# Editing a minibinder against a Cryptobacteroides META domain-containing protein

The target is a META domain-containing protein from Cryptobacteroides.

Target sequence: MKNLIRTAAAALVLLFSSCAGNVDLNGKWEIVSVGGETVEATETNPYLEFNTADGKVHGHTGCNLMNGKFTLDGKKLSFSNMATTMMAGPDMDLERSVLDAINSTASVKKASKDMVEVFDADGNQLMELRKK

Starting binder sequence: NEDAEILIRIMKDYYEEYGGSPPSDYMQEKLKEMGLDPELVRKINIDEEEFRRVMDEAIRELEEEEQQ

Predicted structure:
Amino acid sequence: MKNLIRTAAAALVLLFSSCAGNVDLNGKWEIVSVGGETVEATETNPYLEFNTADGKVHGHTGCNLMNGKFTLDGKKLSFSNMATTMMAGPDMDLERSVLDAINSTASVKKASKDMVEVFDADGNQLMELRKK
Amino acid sequence: NEDAEILIRIMKDYYEEYGGSPPSDYMQEKLKEMGLDPELVRKINIDEEEFRRVMDEAIRELEEEEQQ
Repeated sequence: MKNLIRTAAAALVLLFSSCAGNVDLNGKWEIVSVGGETVEATETNPYLEFNTADGKVHGHTGCNLMNGKFTLDGKKLSFSNMATTMMAGPDMDLERSVLDAINSTASVKKASKDMVEVFDADGNQLMELRKK
Repeated sequence: NEDAEILIRIMKDYYEEYGGSPPSDYMQEKLKEMGLDPELVRKINIDEEEFRRVMDEAIRELEEEEQQ
């Protein structure tokens, strides 16, 4: 007698193909915009360097060194225990903007292959980062 | 540089107690108590590798205490 091959399996394939890209922050990222302004540093371009293996972050504000921790759970990004050096320099307004953005960070979204966008808890964009 | 080592020690001690960066007036007050120029906090270039190493160690020590 004839076997009927079920063709309903095609509908189930569509349910399993909805993958969101995970954000991989590991490595060094240049801060290319903060507070809606393109970064123009006088001496040092600000950056963040994430080590996803141990949850530690290092970087530079444009004026001072940074060190601390981060957590990333899906799109939820949070910084904690951030310490900085305290040198005076020409880019102190940039430094304040970078630190304000870090302190307000709540989430991150992949924008392109080498770009991510960082947001506050209300969904306002704080920074754009470019992978180095 | 002995001045850089002093600054880093003050920052490490504060970080170990409070988990964050000391305010500028805290640094200046500590330097004054030691008989040093309070403006050193703004003048001394701290070595990046030394800062990273010391602050990473402070984080590790805090995490080990929490796990006991």

All structures and binding outcomes here are computed predictions, and none has been measured experimentally.

## R to G at position 42

Changing R to G at position 42 is predicted to be neutral. In the starting binder, loop residue R42 lies against target A88, and their backbones share a hydrogen bond. Glycine only grazes that region, but binder R52 gains a salt bridge to target E49, which may compensate. The starting sequence remains the working design.

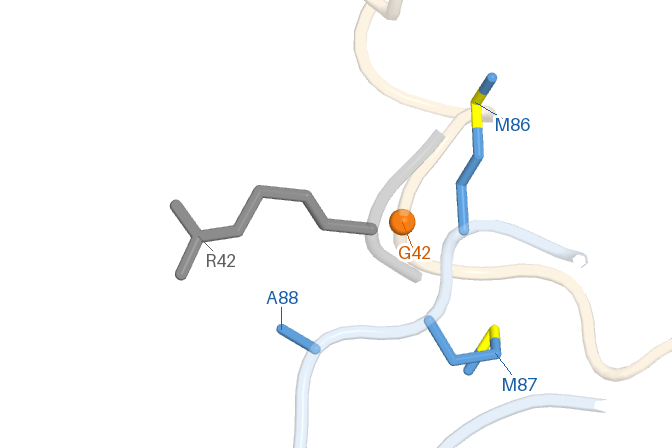
R (gray) to G (orange) at position 42, with target M86, M87 and A88 in blue. These views use one predicted model apiece and draw its polar contacts as dashes; only those that persist from model to model count as bonds in the text.

## D to E at position 56

The mutant with D to E at position 56 ranks worse. D56, on binder helix 3, rests against target K56 and hydrogen-bonds to target N67. An extra methylene may spoil that fit, though the mutant cannot be placed reliably.

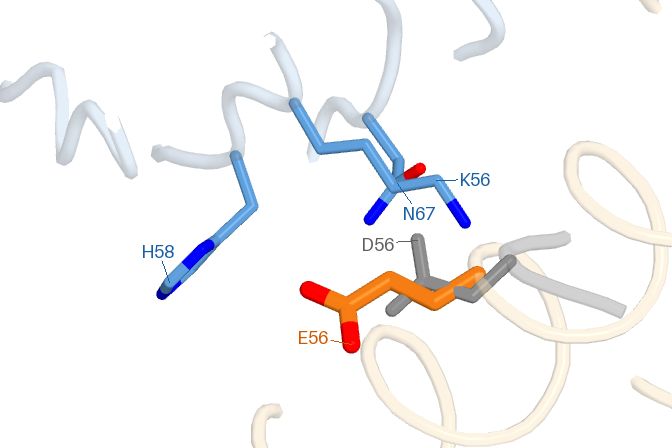
D to E at position 56, with target K56, H58 and N67.

## G to T at position 19

For G to T at position 19, the predicted effect is negative. The backbone of this loop glycine hydrogen-bonds to target N81. The mutant's binding mode is uncertain, but a branched side chain may resist the conformation that bond requires.

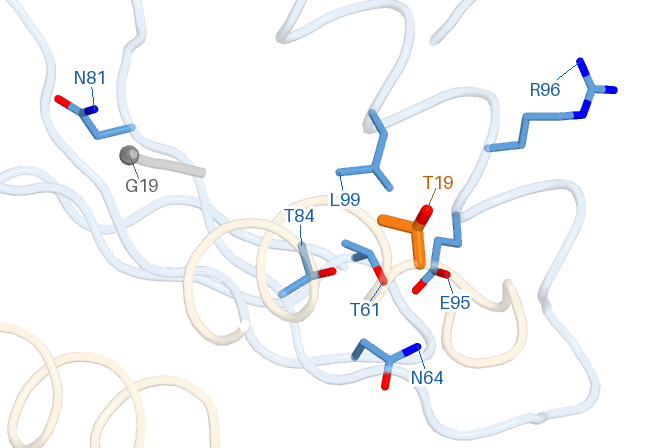
G to T at position 19, overlaid on the earlier pose, with target residues including N64, N81 and T84.

## K to R at position 43 and R to N at position 52

Combining K to R at position 43 with R to N at position 52 ranks far better, and both edits enter the working design. Neither residue at loop position 43 makes steady target contact. On helix 3, N52 keeps arginine's contact with target H58 and adds a hydrogen bond to target N67, while binder D56 also settles against H58. The shorter amide plausibly suits this polar patch, but the gain cannot be assigned to either edit.

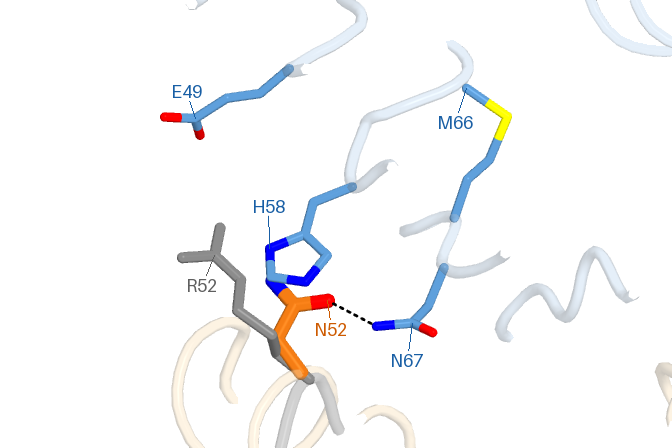
R to N at position 52, with target E49, H58 and N67.

## I to A at position 59

I to A at position 59 is predicted to be beneficial and is kept. Isoleucine lies against target G68 and K69, whereas alanine only brushes target K56. Lost packing does not explain a gain, though alanine's helix preference may help helix 3.

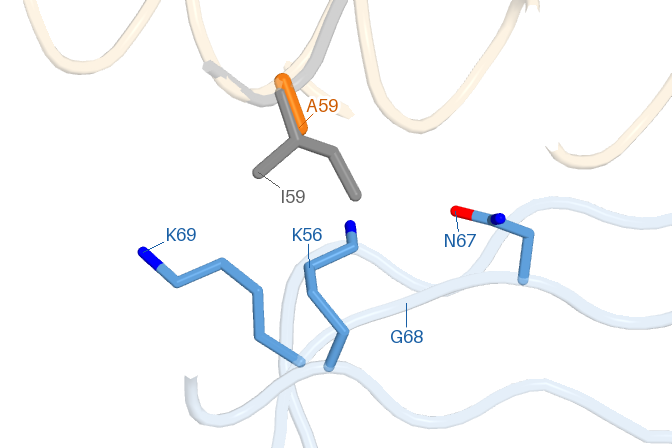
I to A at position 59, with target K56, G68 and K69.

## M to S at position 55

With M to S at position 55, the modelled interface deteriorates sharply. M55 reaches from helix 3 to target N67, and the mutant has no dependable placement. Serine is probably too small and polar to replace that packing.

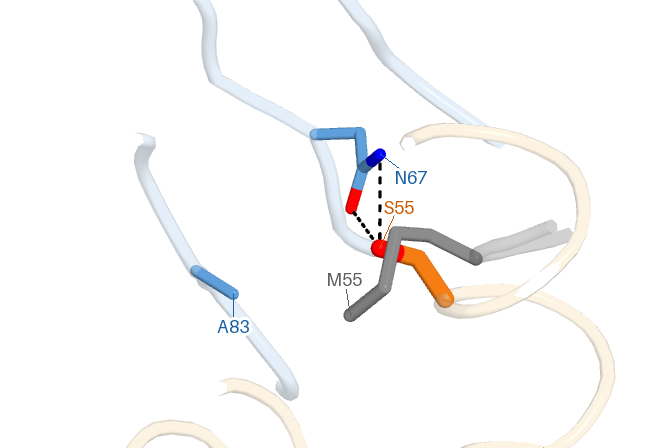
M to S at position 55, with target N67 and A83.

## S to N at position 21 and N to R at position 52

The mutant pairing S to N at position 21 with N to R at position 52 is expected to be a much weaker binder. In the binder loop, N21 retains serine's contacts with target A83 and the T84 backbone, adding another hydrogen bond to T84 and contact with M86. Binder R52 trades the bond to target N67 for a salt bridge to target E49. These contacts do not account for the loss.

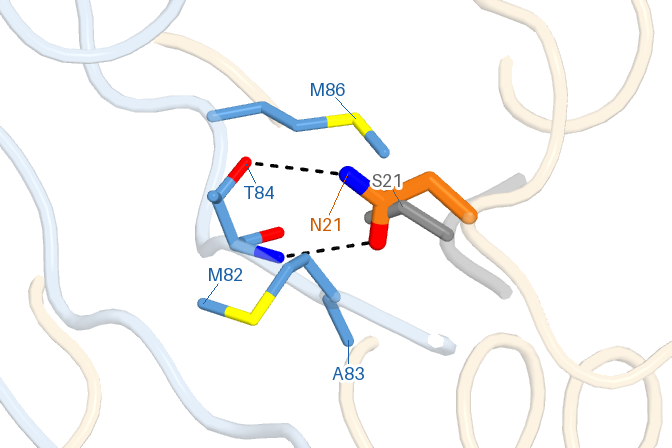
S to N at position 21, with target A83, T84 and M86.

## N to R at position 52

On its own, N to R at position 52 ranks about level with the working design, which keeps N52. Arginine still touches target H58, and its salt bridge to target E49 may offset the bonds that binder positions 52 and 56 lose to target N67. This implicates N21, alone or in combination, in the previous loss. It also cautions against crediting N52 alone for the earlier gain.

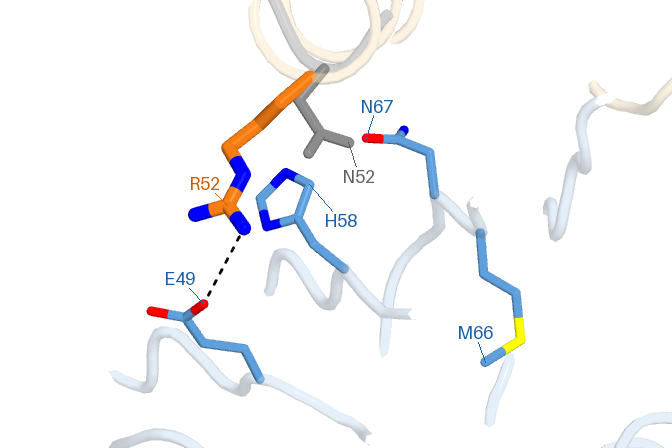
N to R at position 52, with target E49, H58 and N67.

## N to H at position 52

N to H at position 52 is predicted to be neutral and is not adopted. Like asparagine, histidine contacts target H58 and hydrogen-bonds to target N67, so it appears to do the same job.

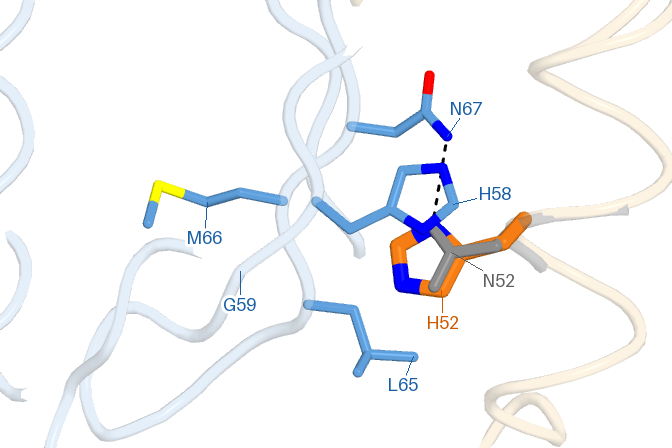
N to H at position 52, with target H58 and N67.

## N to E at positions 45 and 52

Changing N to E at both positions 45 and 52 has a strongly negative predicted effect. Binder N45 normally leans on target M87, and binder N52 on target H58 and N67. The mutant has no trustworthy pose. Extra charge near the binder's own E48 and D56 may be unfavorable, but either edit could be responsible.

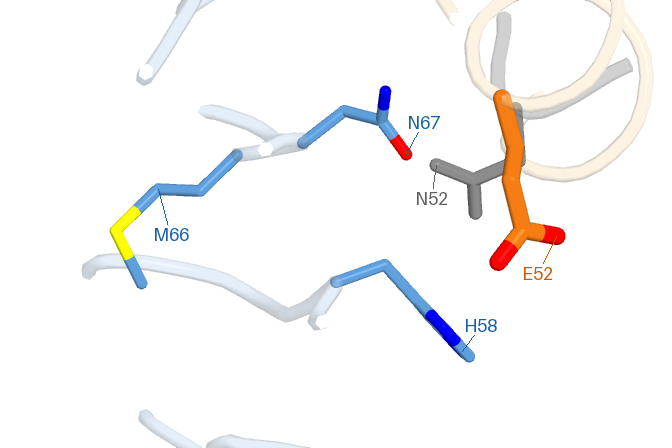
N to E at position 52, with target H58, M66 and N67.

## I to Y at position 44

I to Y at position 44 ranks far worse. Both side chains only skim target M87, and binder E63 even gains packing against target K69, so the contacts offer no explanation. The ring may disturb the binder's own loop.

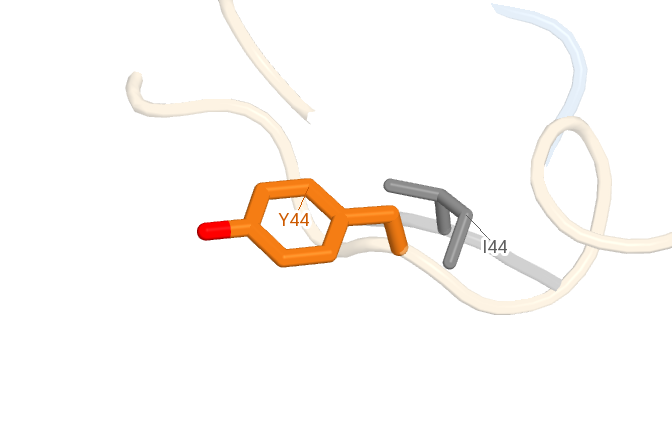
I to Y at position 44, with no target residue near enough to draw.

## G to I at position 20

With G to I at position 20, the modelled interface improves, and the edit is carried forward. Glycine makes marginal contact with target M82 and A83, and isoleucine only with M82. No new contact explains the gain, but the loop may become usefully stiffer.

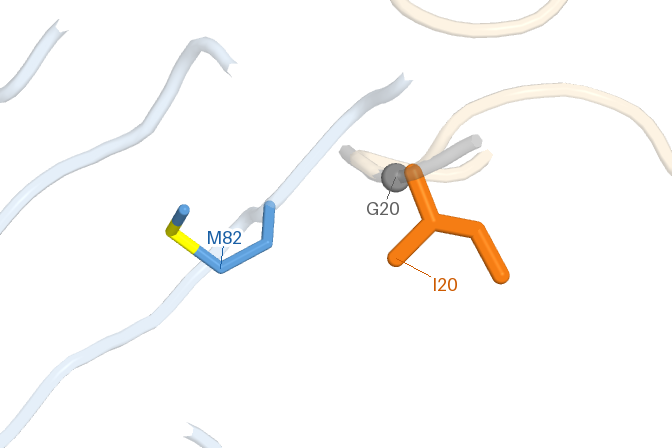
G to I at position 20, with target M82.

## S to K at position 24

S to K at position 24 leaves the ranking essentially unchanged, so serine stays. This helix 2 position sits at the fringe of target M86 with either residue. Binder M11 loses its packing against M86 at no evident net cost.

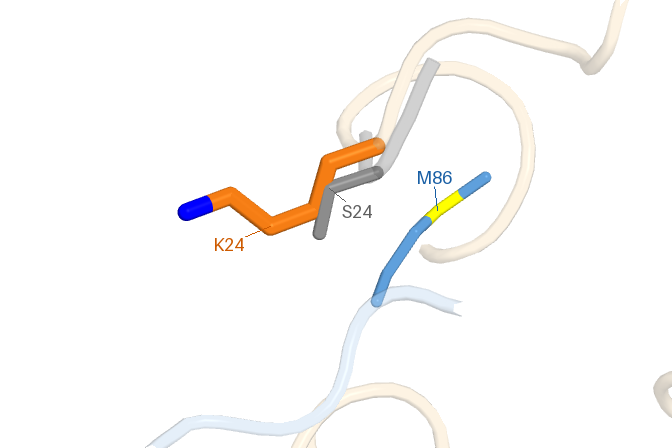
S to K at position 24, with target M86.

## I to A at position 20 and M to Q at position 55

Together, I to A at position 20 and M to Q at position 55 are predicted to be strongly deleterious. They replace side chains near target M82 and against target N67, respectively, and leave the docking uncertain. Glutamine approaches methionine in size, so polarity may be the problem, consistent with the serine mutant. Losing I20 could also contribute.

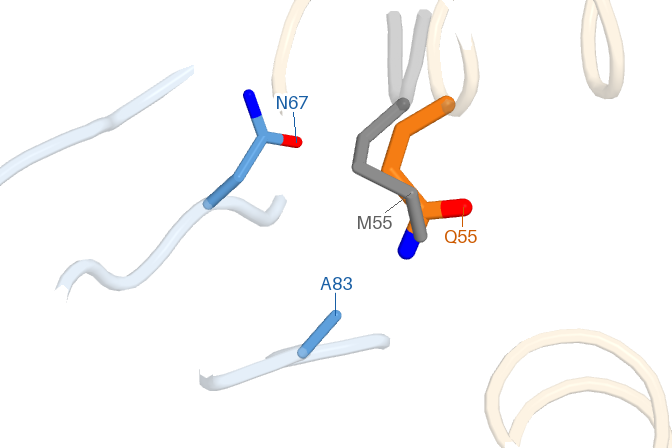
M to Q at position 55, with target N67 and A83.

## I to L at position 44

The mutant with I to L at position 44 is expected to be a weaker binder. Contact with target M87 stays marginal, while binder M11 no longer packs against target M86. Since leucine and tyrosine both rank below it, isoleucine's shape may support the binder loop.

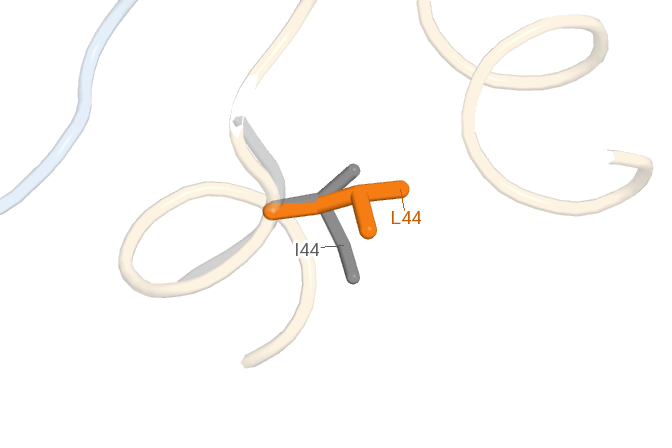
I to L at position 44, with the old binder overlaid on the new pose and no target residue near enough to draw.

## M to Y at position 11

M to Y at position 11 has a positive predicted effect and joins the working design. From helix 1, methionine packs only against target M86. Tyrosine covers target T85 as well and hydrogen-bonds to the M86 backbone. Its ring and hydroxyl apparently outweigh the packing lost between binder M27 and target M86, and between binder F51 and target M66 and T84.

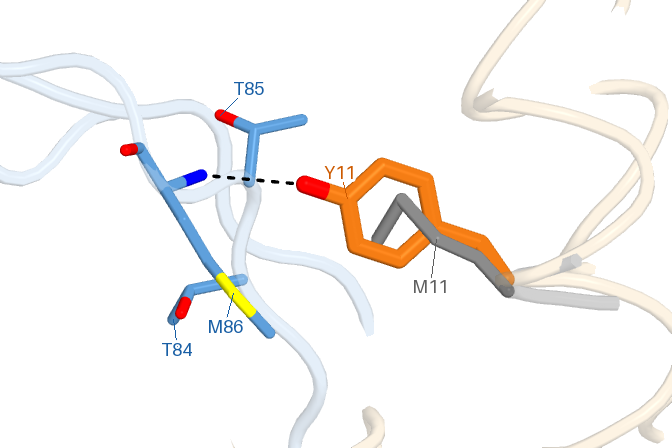
M to Y at position 11, with target T84, T85 and M86.

## N to L at position 45 and E to Q at position 48

With N to L at position 45 and E to Q at position 48, the modelled interface deteriorates greatly. Binder N45 normally meets target M87, while binder E48 hydrogen-bonds to target Y47 and lies against target L65. Glutamine may accept that bond less well, but the mutant's pose is unreliable and neither edit is isolated.

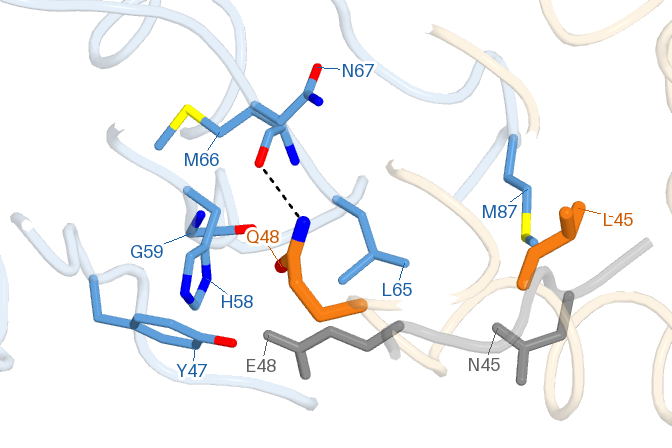
N to L at position 45 and E to Q at position 48, with target Y47, L65 and M87.

## M to W at position 27 and E to F at position 48

The mutant carrying M to W at position 27 and E to F at position 48 ranks far worse. Its placement is uncertain, but phenylalanine cannot preserve the hydrogen bond to target Y47. Binder M27 hardly reaches target M86, though tryptophan could crowd the binder around helix 2. Either edit may be the cause.

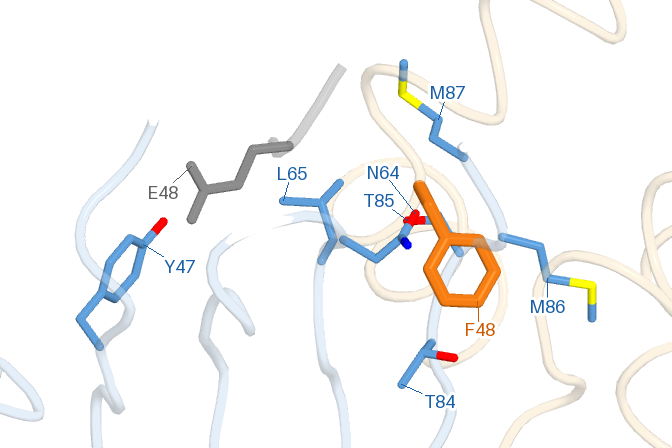
E to F at position 48, overlaid on the earlier pose, with target residues including Y47, L65 and T85.

## The final design and what the target wants

The best design ranks far better than the start. It carries M to Y at position 11, G to I at position 20, K to R at position 43, R to N at position 52 and I to A at position 59, and its interface is predicted with confidence.

Final binder sequence: NEDAEILIRIYKDYYEEYGISPPSDYMQEKLKEMGLDPELVRRINIDEEEFNRVMDEAARELEEEEQQ

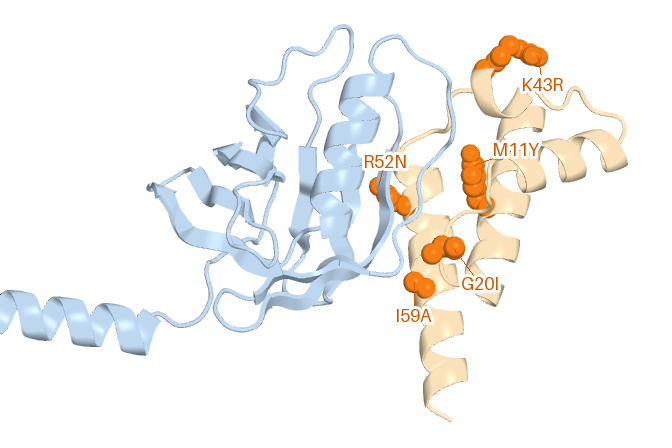
The final complex, with the target pale blue, the binder pale orange and side chains that differ from the start as orange spheres.

The predictions favor a binder that lays helix 3 across the target's strands, with hydrophobic F51 and M55 covering target L65, N67 and T85 between them. Polar side chains flank this patch: binder E48 pairs with target Y47, the short acid D56 with target K56, H58 and N67, and E63 with target K69. Binder position 52 accepts asparagine, histidine or arginine, and alanine is preferred to isoleucine at 59.

Along the target loop from N81 to A88, the favored design hydrogen-bonds through binder Y11, Y15, G19, S21 and R42, mostly to target backbone. Tyrosine at 11 supplies both packing and a polar anchor, while R42 appears dispensable. Isoleucine is favored at binder positions 20 and 44 despite little target contact.

The predictions argue against threonine at binder position 19, leucine or tyrosine at 44, serine at 55, glutamate at 56 and probably asparagine at 21. They also favor retaining binder N45 and E48, although that evidence comes only from paired edits.